# Side-Chain Recognition in a Minibinder for D-Ribose Pyranase

The target is D-ribose pyranase from *Shouchella clausii*.

Target sequence: MKKLGILNRDIARVLASLGHTDQIVIADCGLPIPSNVECIDLSIRLGVPNFVDVLTEVLADMEVELMMAATEVRTESPSIHQELENRQISIRYLPHDELKAETSKAKAIIRTGECAPYANVILRAGVIF

Starting binder sequence: SMAELMSLKRARQYFRDNFKEAQRLVADLSRERRKAVAKAAGGSKAGKRDARILKRGIRENRKIMRKIRAVLRRLKGQIEAVEAA

Backbone model:
């Protein structure tokens, strides 16, 4: 049984397997999946679970050194943008097309029910200090 | 308001673009899968493995297309409601 509160066995497995600089994605309901990237689909219905709740739970269990998000999120989903900035983790913004290309390197994509546009983040694993 | 309407229309475009990308991925993966199936018919073990992986990718992106259609239906209703107000 996980000590850190995440009960989803697929997420727990992926987080336990991460090495330094490995990446995972938390995605909205409609981000296309690159081939050969595992998808952990949490979506129940549109909007559920939302992006912020999933981000909060993953960050509670994962050491993150860098977040990458689409530059477009700043204007198109300002509340999502503010939630990312509130975590006080370094953020690199990339055009959405470049962010999508980067997702091919991920160990897994965690799909949410989020309907806000550009609500996608790549999380790069840091080291525990 | 006009700001609400423009925001909804931009969200609609985002999901329309994602739909076209998922559709393109399905087409590309389907072409690659046909090549892998042909190799598998000739006895290739790598062709058989590749065909399975490609089929999974096709299935996942078709699921995404269905979810996007649901989002677009919701956005259509939201846009209509704002336009009627």
């Amino acid at each position: 049984m996980k000590k850190l509160g995440i009960l989803n066995r697929d997420i727990a497995r992926v987080l336990a397997s991460l090495g330094h600089t490995d990446q995972i994605v938390i995605a909205d309901c409609g981000l296309p999946i690159p081939s050969n990237v595992e998808c952990i689909d949490l979506s129940i219905r549109l909007g559920v679970p939302n992006f912020v709740d999933v981000l909060t739970e993953v960050l509670a269990d994962m050491e993150v050194e860098l977040m990458m998000a689409a530059t477009e999120v700043r204007t198109e989903s300002p509340s999502i943008h503010q939630e990312l900035e509130n975590r006080q983790i370094s953020i690199r913004y990339l055009p959405h097309d470049e962010l999508k290309a980067e997702t091919s390197k991920a160990k897994a994509i965690i799909r949410t029910g989020e309907c806000a546009p550009y609500a996608n983040v790549i999380l790069r694993a840091g080291v525990i200090f | 308001s006009m700001a609400e309407l423009m925001s909804l229309k931009r969200a609609r475009q985002y999901f329309r673009d994602n739909f076209k990308e998922a559709q393109r991925l399905v087409a590309d993966l389907s072409r690659e899968r046909r090549k892998a199936v042909a190799k598998a018919a000739g006895g290739s073990k790598a062709g058989k493995r590749d065909a399975r992986i490609l089929k999974r990718g096709i299935r996942e992106n078709r699921k995404i297309m269905r979810k996007i259609r649901a989002v677009l239906r919701r956005l259509k209703g939201q846009i209509e409601a704002v336009e009627a107000a």

All structures and outcomes described here are computed predictions, and none has been measured in the laboratory.

## 1. Y14W/L25V

In binder helix 1, Tyr14 hydrogen-bonds to target Asp28, Asn120 and the Tyr118 backbone, while Leu25 grazes target Pro32 and Ile33. With both replaced, predicted affinity falls sharply, and the starting design remains the incumbent. No reliable binding arrangement emerges. Tryptophan may fit the tyrosine site poorly, but this trial cannot separate the mutations.

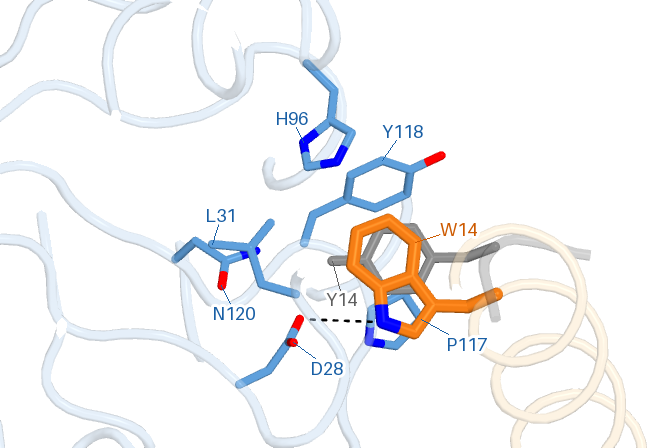
Y14W, with the old side chain gray, the new one orange, and target residues including Asp28, His96 and Tyr118 blue. Each close-up shows one of several predicted models, with close polar atoms joined by dashes; the description keeps to bonds found in a majority of the models.

## 2. R10Y

Arg10, in binder helix 1, forms a salt bridge with Glu76 on a target helix. The tyrosine variant ranks worse than the incumbent. It still touches Glu76 but cannot pair with its charge, and binder Tyr14, Asn18 and Glu21 also lose polar contacts. These wider losses may matter more than the local one.

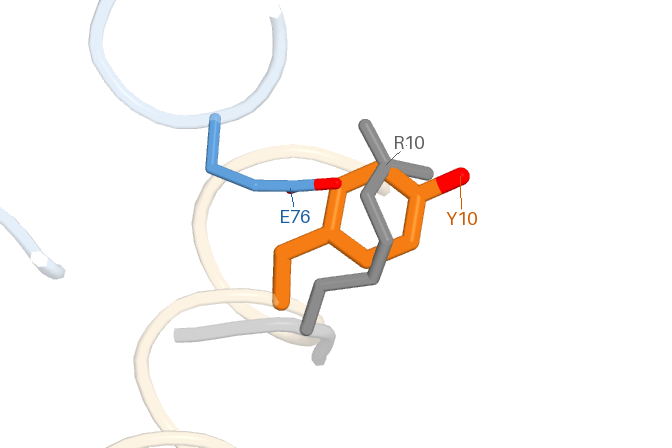
R10Y beside target Glu76.

## 3. A11I

Binder Ala11 rests against Pro117 in a target loop. Isoleucine is predicted to weaken binding greatly and is not kept. The proline contact survives, but binder Arg10 and Ala70 lose their packing against target Glu76 and Leu46, respectively. These changes do not clearly explain so large a penalty.

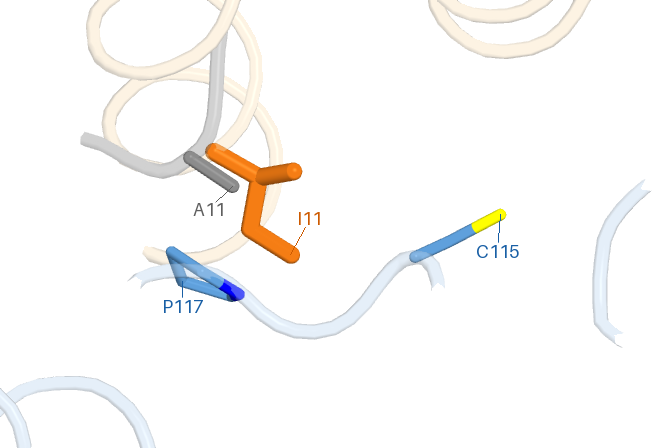
A11I near target Cys115 and Pro117.

## 4. Y14F

This mutation removes only the hydroxyl from binder Tyr14, the hydrogen-bonding partner of target Asp28, Asn120 and Tyr118. Predicted binding is greatly reduced. Phenylalanine still lies against target His96, Pro117 and Tyr118 but makes none of those bonds. A nonpolar ring probably shields the nearby polar groups from water without offering them a partner.

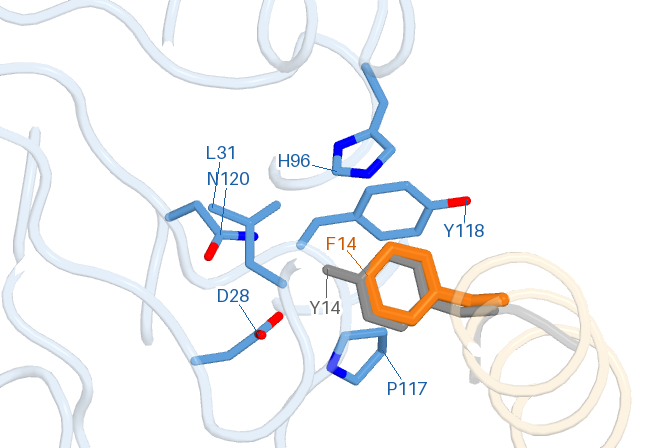
Y14F among target Asp28, His96, Pro117, Tyr118 and Asn120.

## 5. I64V

Ile64, in binder helix 2, touches the target loop from Gly30 to Ile33, as well as Arg111. With valine, one carbon smaller, predicted affinity rises, and the variant becomes the incumbent. Val64 touches only target Gly30 and Leu31, but binder Ala22 now meets target Pro32, binder Glu60 reaches target Cys39, and binder Lys63 pairs with target Asp41. The smaller side chain may let the helices settle closer.

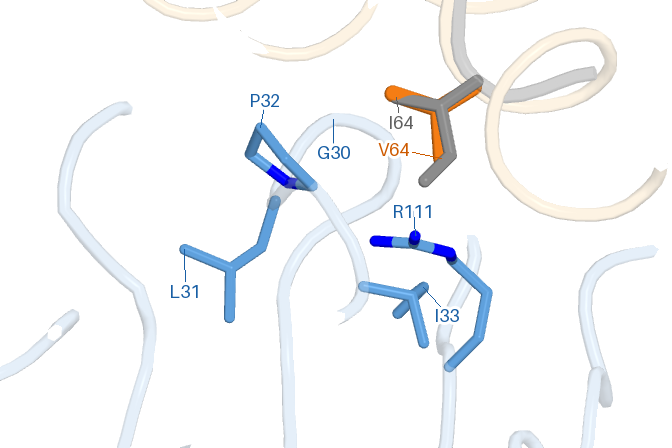
I64V against target Gly30 to Ile33 and Arg111.

## 6. E21D

Glu21, in binder helix 1, contacts target Pro32 and forms a salt bridge with target Lys100. Shortening it leaves predicted binding essentially unchanged, so glutamate stays. Asp21 keeps the bridge but leaves the proline and lies near the like charge of target Asp97. A new hydrogen bond from binder Asn18 to Lys100 may compensate.

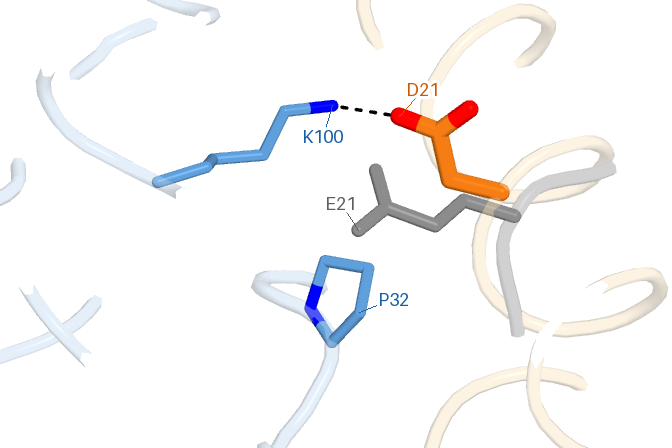
E21D near target Pro32 and Lys100.

## 7. V64W

Binder Val64 sits against target Gly30 and Leu31. Tryptophan here ranks far worse than the incumbent. It adds a hydrogen bond to the Gly30 backbone and reaches target Pro32, yet binder Tyr14, Asn18 and Glu21 all lose contacts. The bulky indole probably gains its local interactions by disturbing helix 1.

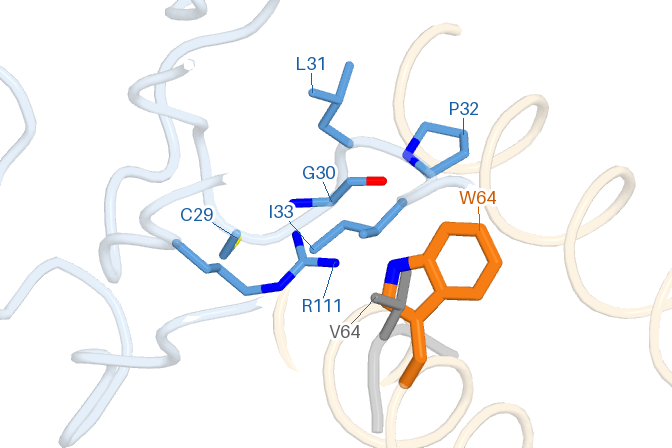
V64W beside target Cys29 to Ile33 and Arg111.

## 8. E60F

Glu60, in binder helix 2, touches target Ile33 and Cys39, close to the negative charge of target Asp41. Predicted affinity falls with phenylalanine. The ring keeps the packing and adds target Glu38, but the salt bridge from binder Lys63 to Asp41 disappears, as does the contact of binder Ala22 with target Pro32. Those losses may outweigh any relief of repulsion.

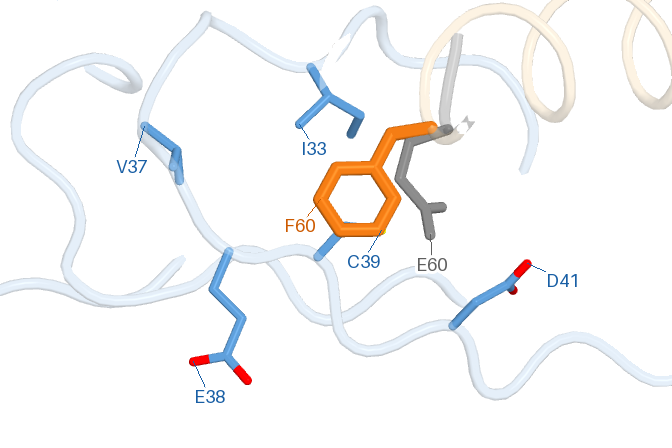
E60F near target Ile33, Glu38, Cys39 and Asp41.

## 9. N18E

Asn18, in binder helix 1, hydrogen-bonds to the target Gly30 backbone and touches Pro32 in the same loop. Glutamate ranks about level with the incumbent and is not adopted. It trades the backbone bond for a hydrogen bond to target His96 and a salt bridge with target Lys100, apparently an even exchange.

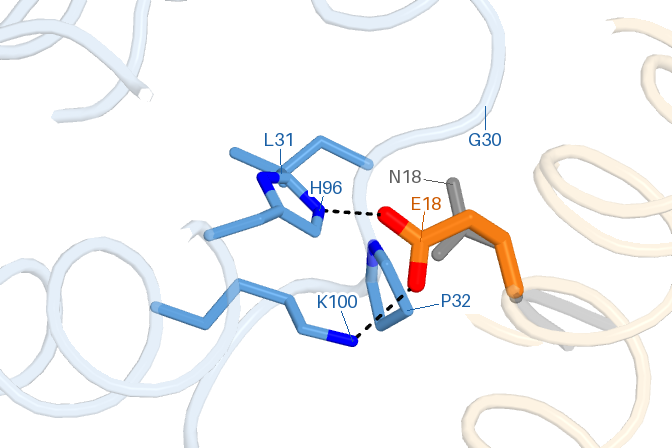
N18E among target Gly30, Pro32, His96 and Lys100.

## 10. A11I

Binder Ala11, against target Pro117, is again replaced by isoleucine, now with Val64 present. Predicted binding is about unchanged, and alanine stays. Ile11 keeps the proline contact, while binder Glu21 loses its salt bridge. The contrast with trial 3 suggests that tolerance for bulk depends on the rest of the binder.

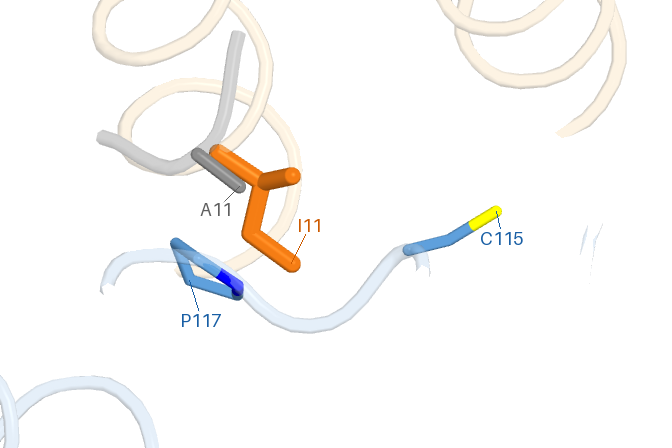
A11I beside target Cys115 and Pro117.

## 11. K63A/K67S

Both lysines, in binder helix 2, form salt bridges with Asp41 on a target strand. Lys67 also hydrogen-bonds to target Ser43 and lies near the positive target Arg111. The double mutation is predicted to strengthen binding and joins I64V in the incumbent.

Ser67 and the Ala63 backbone now hydrogen-bond to Arg111, and Ser67 touches target Cys29. Giving the arginine neutral partners in place of a like charge may be worth more than the lost bridges, though neither mutation can be credited alone.

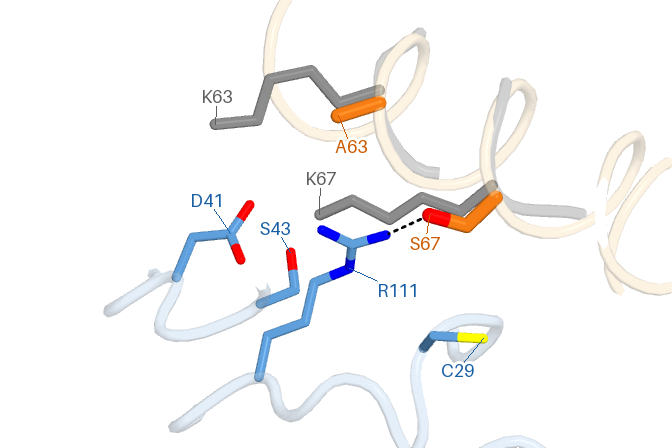
K63A/K67S near target Cys29, Asp41, Ser43 and Arg111.

## 12. Y14W

Tryptophan, this time alone, replaces binder Tyr14, which bonds to target Asp28, Asn120 and Tyr118. Predicted binding is reduced. The indole covers the same surface and hydrogen-bonds to target His96, but the original bonds vanish and binder Phe15 loses packing. As with phenylalanine, a large ring seems costly when it leaves those polar groups unpaired.

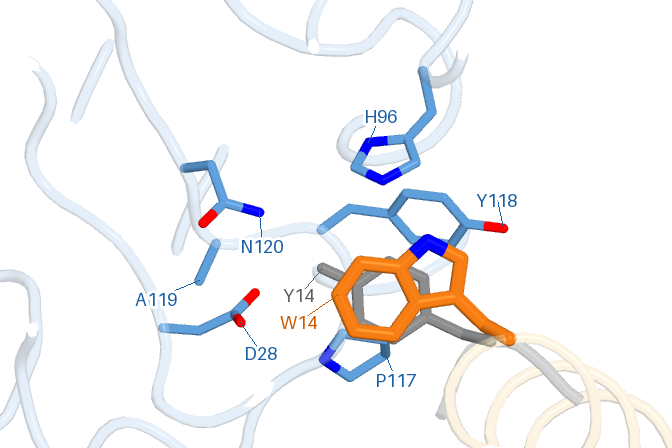
Y14W among target Asp28, His96, Pro117, Tyr118 and Asn120.

## 13. Y14N

Asparagine removes the ring of binder Tyr14, which lies against target Asp28, His96, Pro117 and Tyr118. Predicted affinity holds about steady, and tyrosine is retained. Asn14 touches just Pro117 and Tyr118, without the hydrogen bonds, so these are dispensable in this design. A small polar residue may leave the site open to water, although the contacts do not establish this.

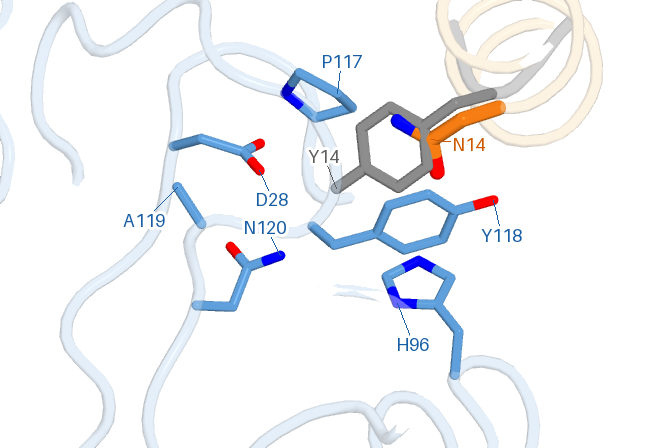
Y14N with target Asp28, His96, Pro117, Tyr118 and Asn120.

## 14. V64E

Binder Val64 now contacts target Gly30, Leu31 and Arg111. The glutamate variant ranks worse, despite a salt bridge with Arg111 and hydrogen bonds to the Gly30 and Leu31 backbone. Binder Tyr14, Phe15 and Asn18 lose contacts. The longer chain and the cost of partly burying a charge probably outweigh the gains.

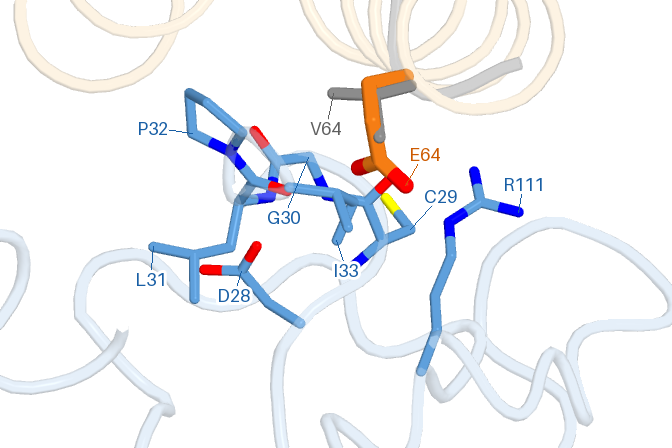
V64E against target Gly30, Leu31, Ile33 and Arg111.

## 15. F15Y

Phe15, in binder helix 1, nestles against target loop residues Gly30, Cys115 and Pro117. Adding a hydroxyl makes little difference to predicted binding, and the incumbent stands. Tyr15 exchanges that packing for a hydrogen bond to the Cys115 backbone, seemingly of similar value.

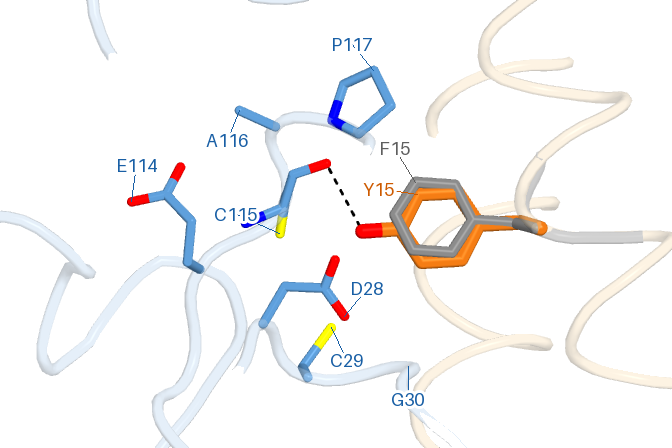
F15Y near target Gly30, Cys115 and Pro117.

## 16. R10Y

Binder Arg10, still paired with target Glu76, is changed to tyrosine in the current incumbent. The two rank about equally, so arginine stays. Tyr10 touches Glu76 and also packs and hydrogen-bonds with target Tyr118. This added partner, and the absence of the wider losses of trial 2, may explain the milder result.

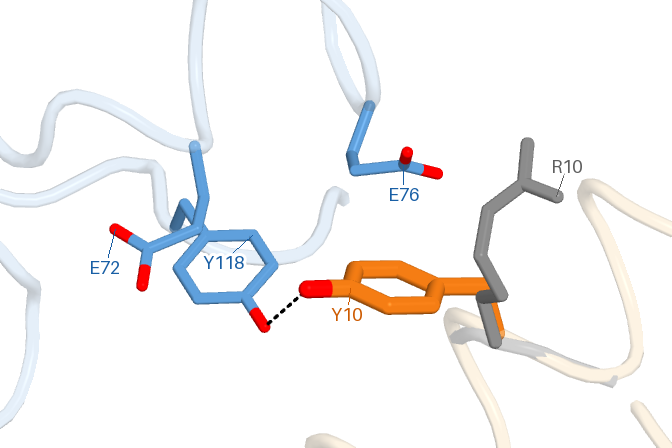
R10Y with target Glu72, Glu76 and Tyr118.

## 17. A22I

Ala22, in binder helix 1, touches target Pro32. Predicted binding is effectively unchanged with isoleucine, which is not carried forward. The larger side chain finds no further partner, and small contact gains and losses elsewhere appear to cancel.

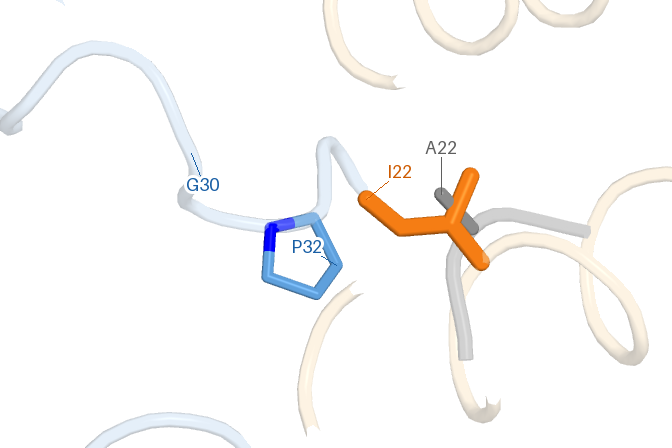
A22I beside target Gly30 and Pro32.

## 18. N18E

Binder Asn18 now hydrogen-bonds to target Lys100 as well as the Gly30 backbone. Glutamate again leaves predicted affinity about where it was, and asparagine remains. As in trial 9, a bond to target His96 and a salt bridge with Lys100 probably offset the lost backbone bond.

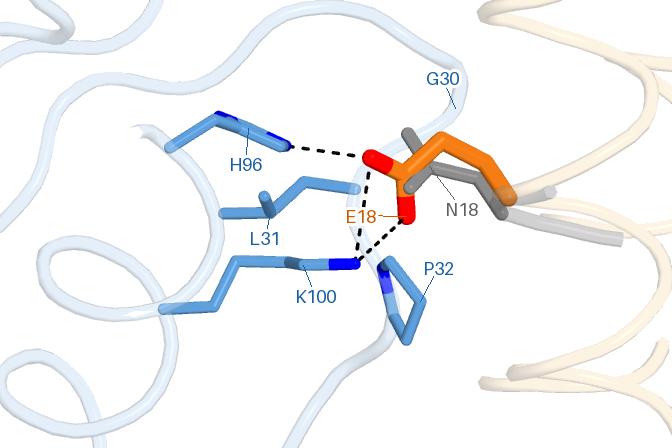
N18E near target Gly30, Pro32, His96 and Lys100.

## 19. L29Y

Leu29, in binder helix 1, contacts target loop residue Ser35. Predicted binding is slightly improved by tyrosine, which enters the incumbent. Tyr29 lies against target Pro34 and Ser35 and hydrogen-bonds to the Ser35 backbone, while binder Ile53 also reaches that serine. Broader coverage of the loop plausibly supplies the small gain.

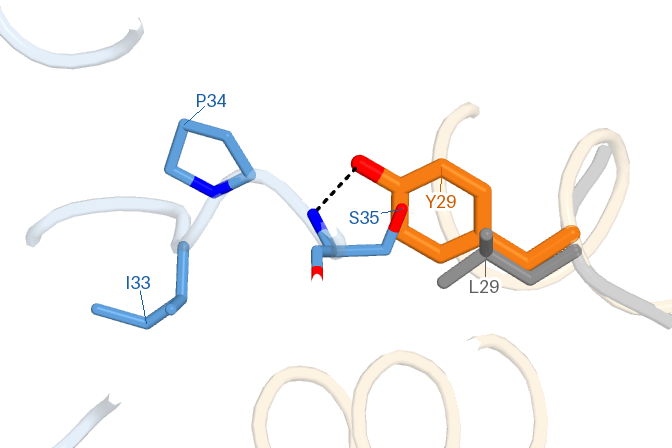
L29Y beside target Ile33, Pro34 and Ser35.

## What the target asks of a binder

The best design of the series carries L29Y/K63A/I64V/K67S. It ranks far better than the start, and its interface is predicted with confidence.

Final binder sequence: SMAELMSLKRARQYFRDNFKEAQRLVADYSRERRKAVAKAAGGSKAGKRDARILKRGIRENRAVMRSIRAVLRRLKGQIEAVEAA

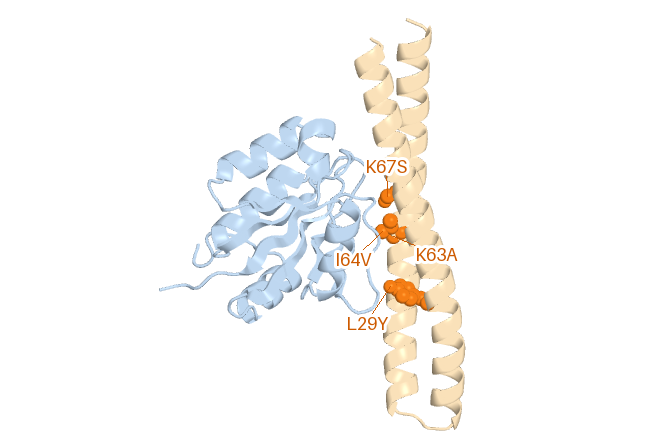
The final complex, with the target pale blue, the binder pale orange and the side chains that differ from the start as orange spheres.

The predictions favor two helices fitted against the target loops around Gly30 and Pro117. On binder helix 2, they prefer a compact nonpolar residue at position 64, where valine outranks isoleucine, glutamate and tryptophan. They also favor small neutral residues at 63 and 67, tested as a pair, facing target Arg111, and glutamate over phenylalanine at 60. Binder Ala70, Val71 and Arg74 cover target Leu46 but are not varied here.

On binder helix 1, position 14 is best served by hydrogen-bonding tyrosine or, in the one design tested, the small polar asparagine. Tyrosine at 29 adds a little. Positions 15, 18, 21 and 22 accept the alternatives tried without predicted gain, while Arg10 and Ala11 are the safer choices because their replacements are tolerated only in some designs.

The predictions argue against extra bulk or charge at binder position 64 and against phenylalanine or tryptophan at 14. They also caution against judging a side chain by its own contacts, since several variants gain interactions locally, lose others across the interface and rank worse.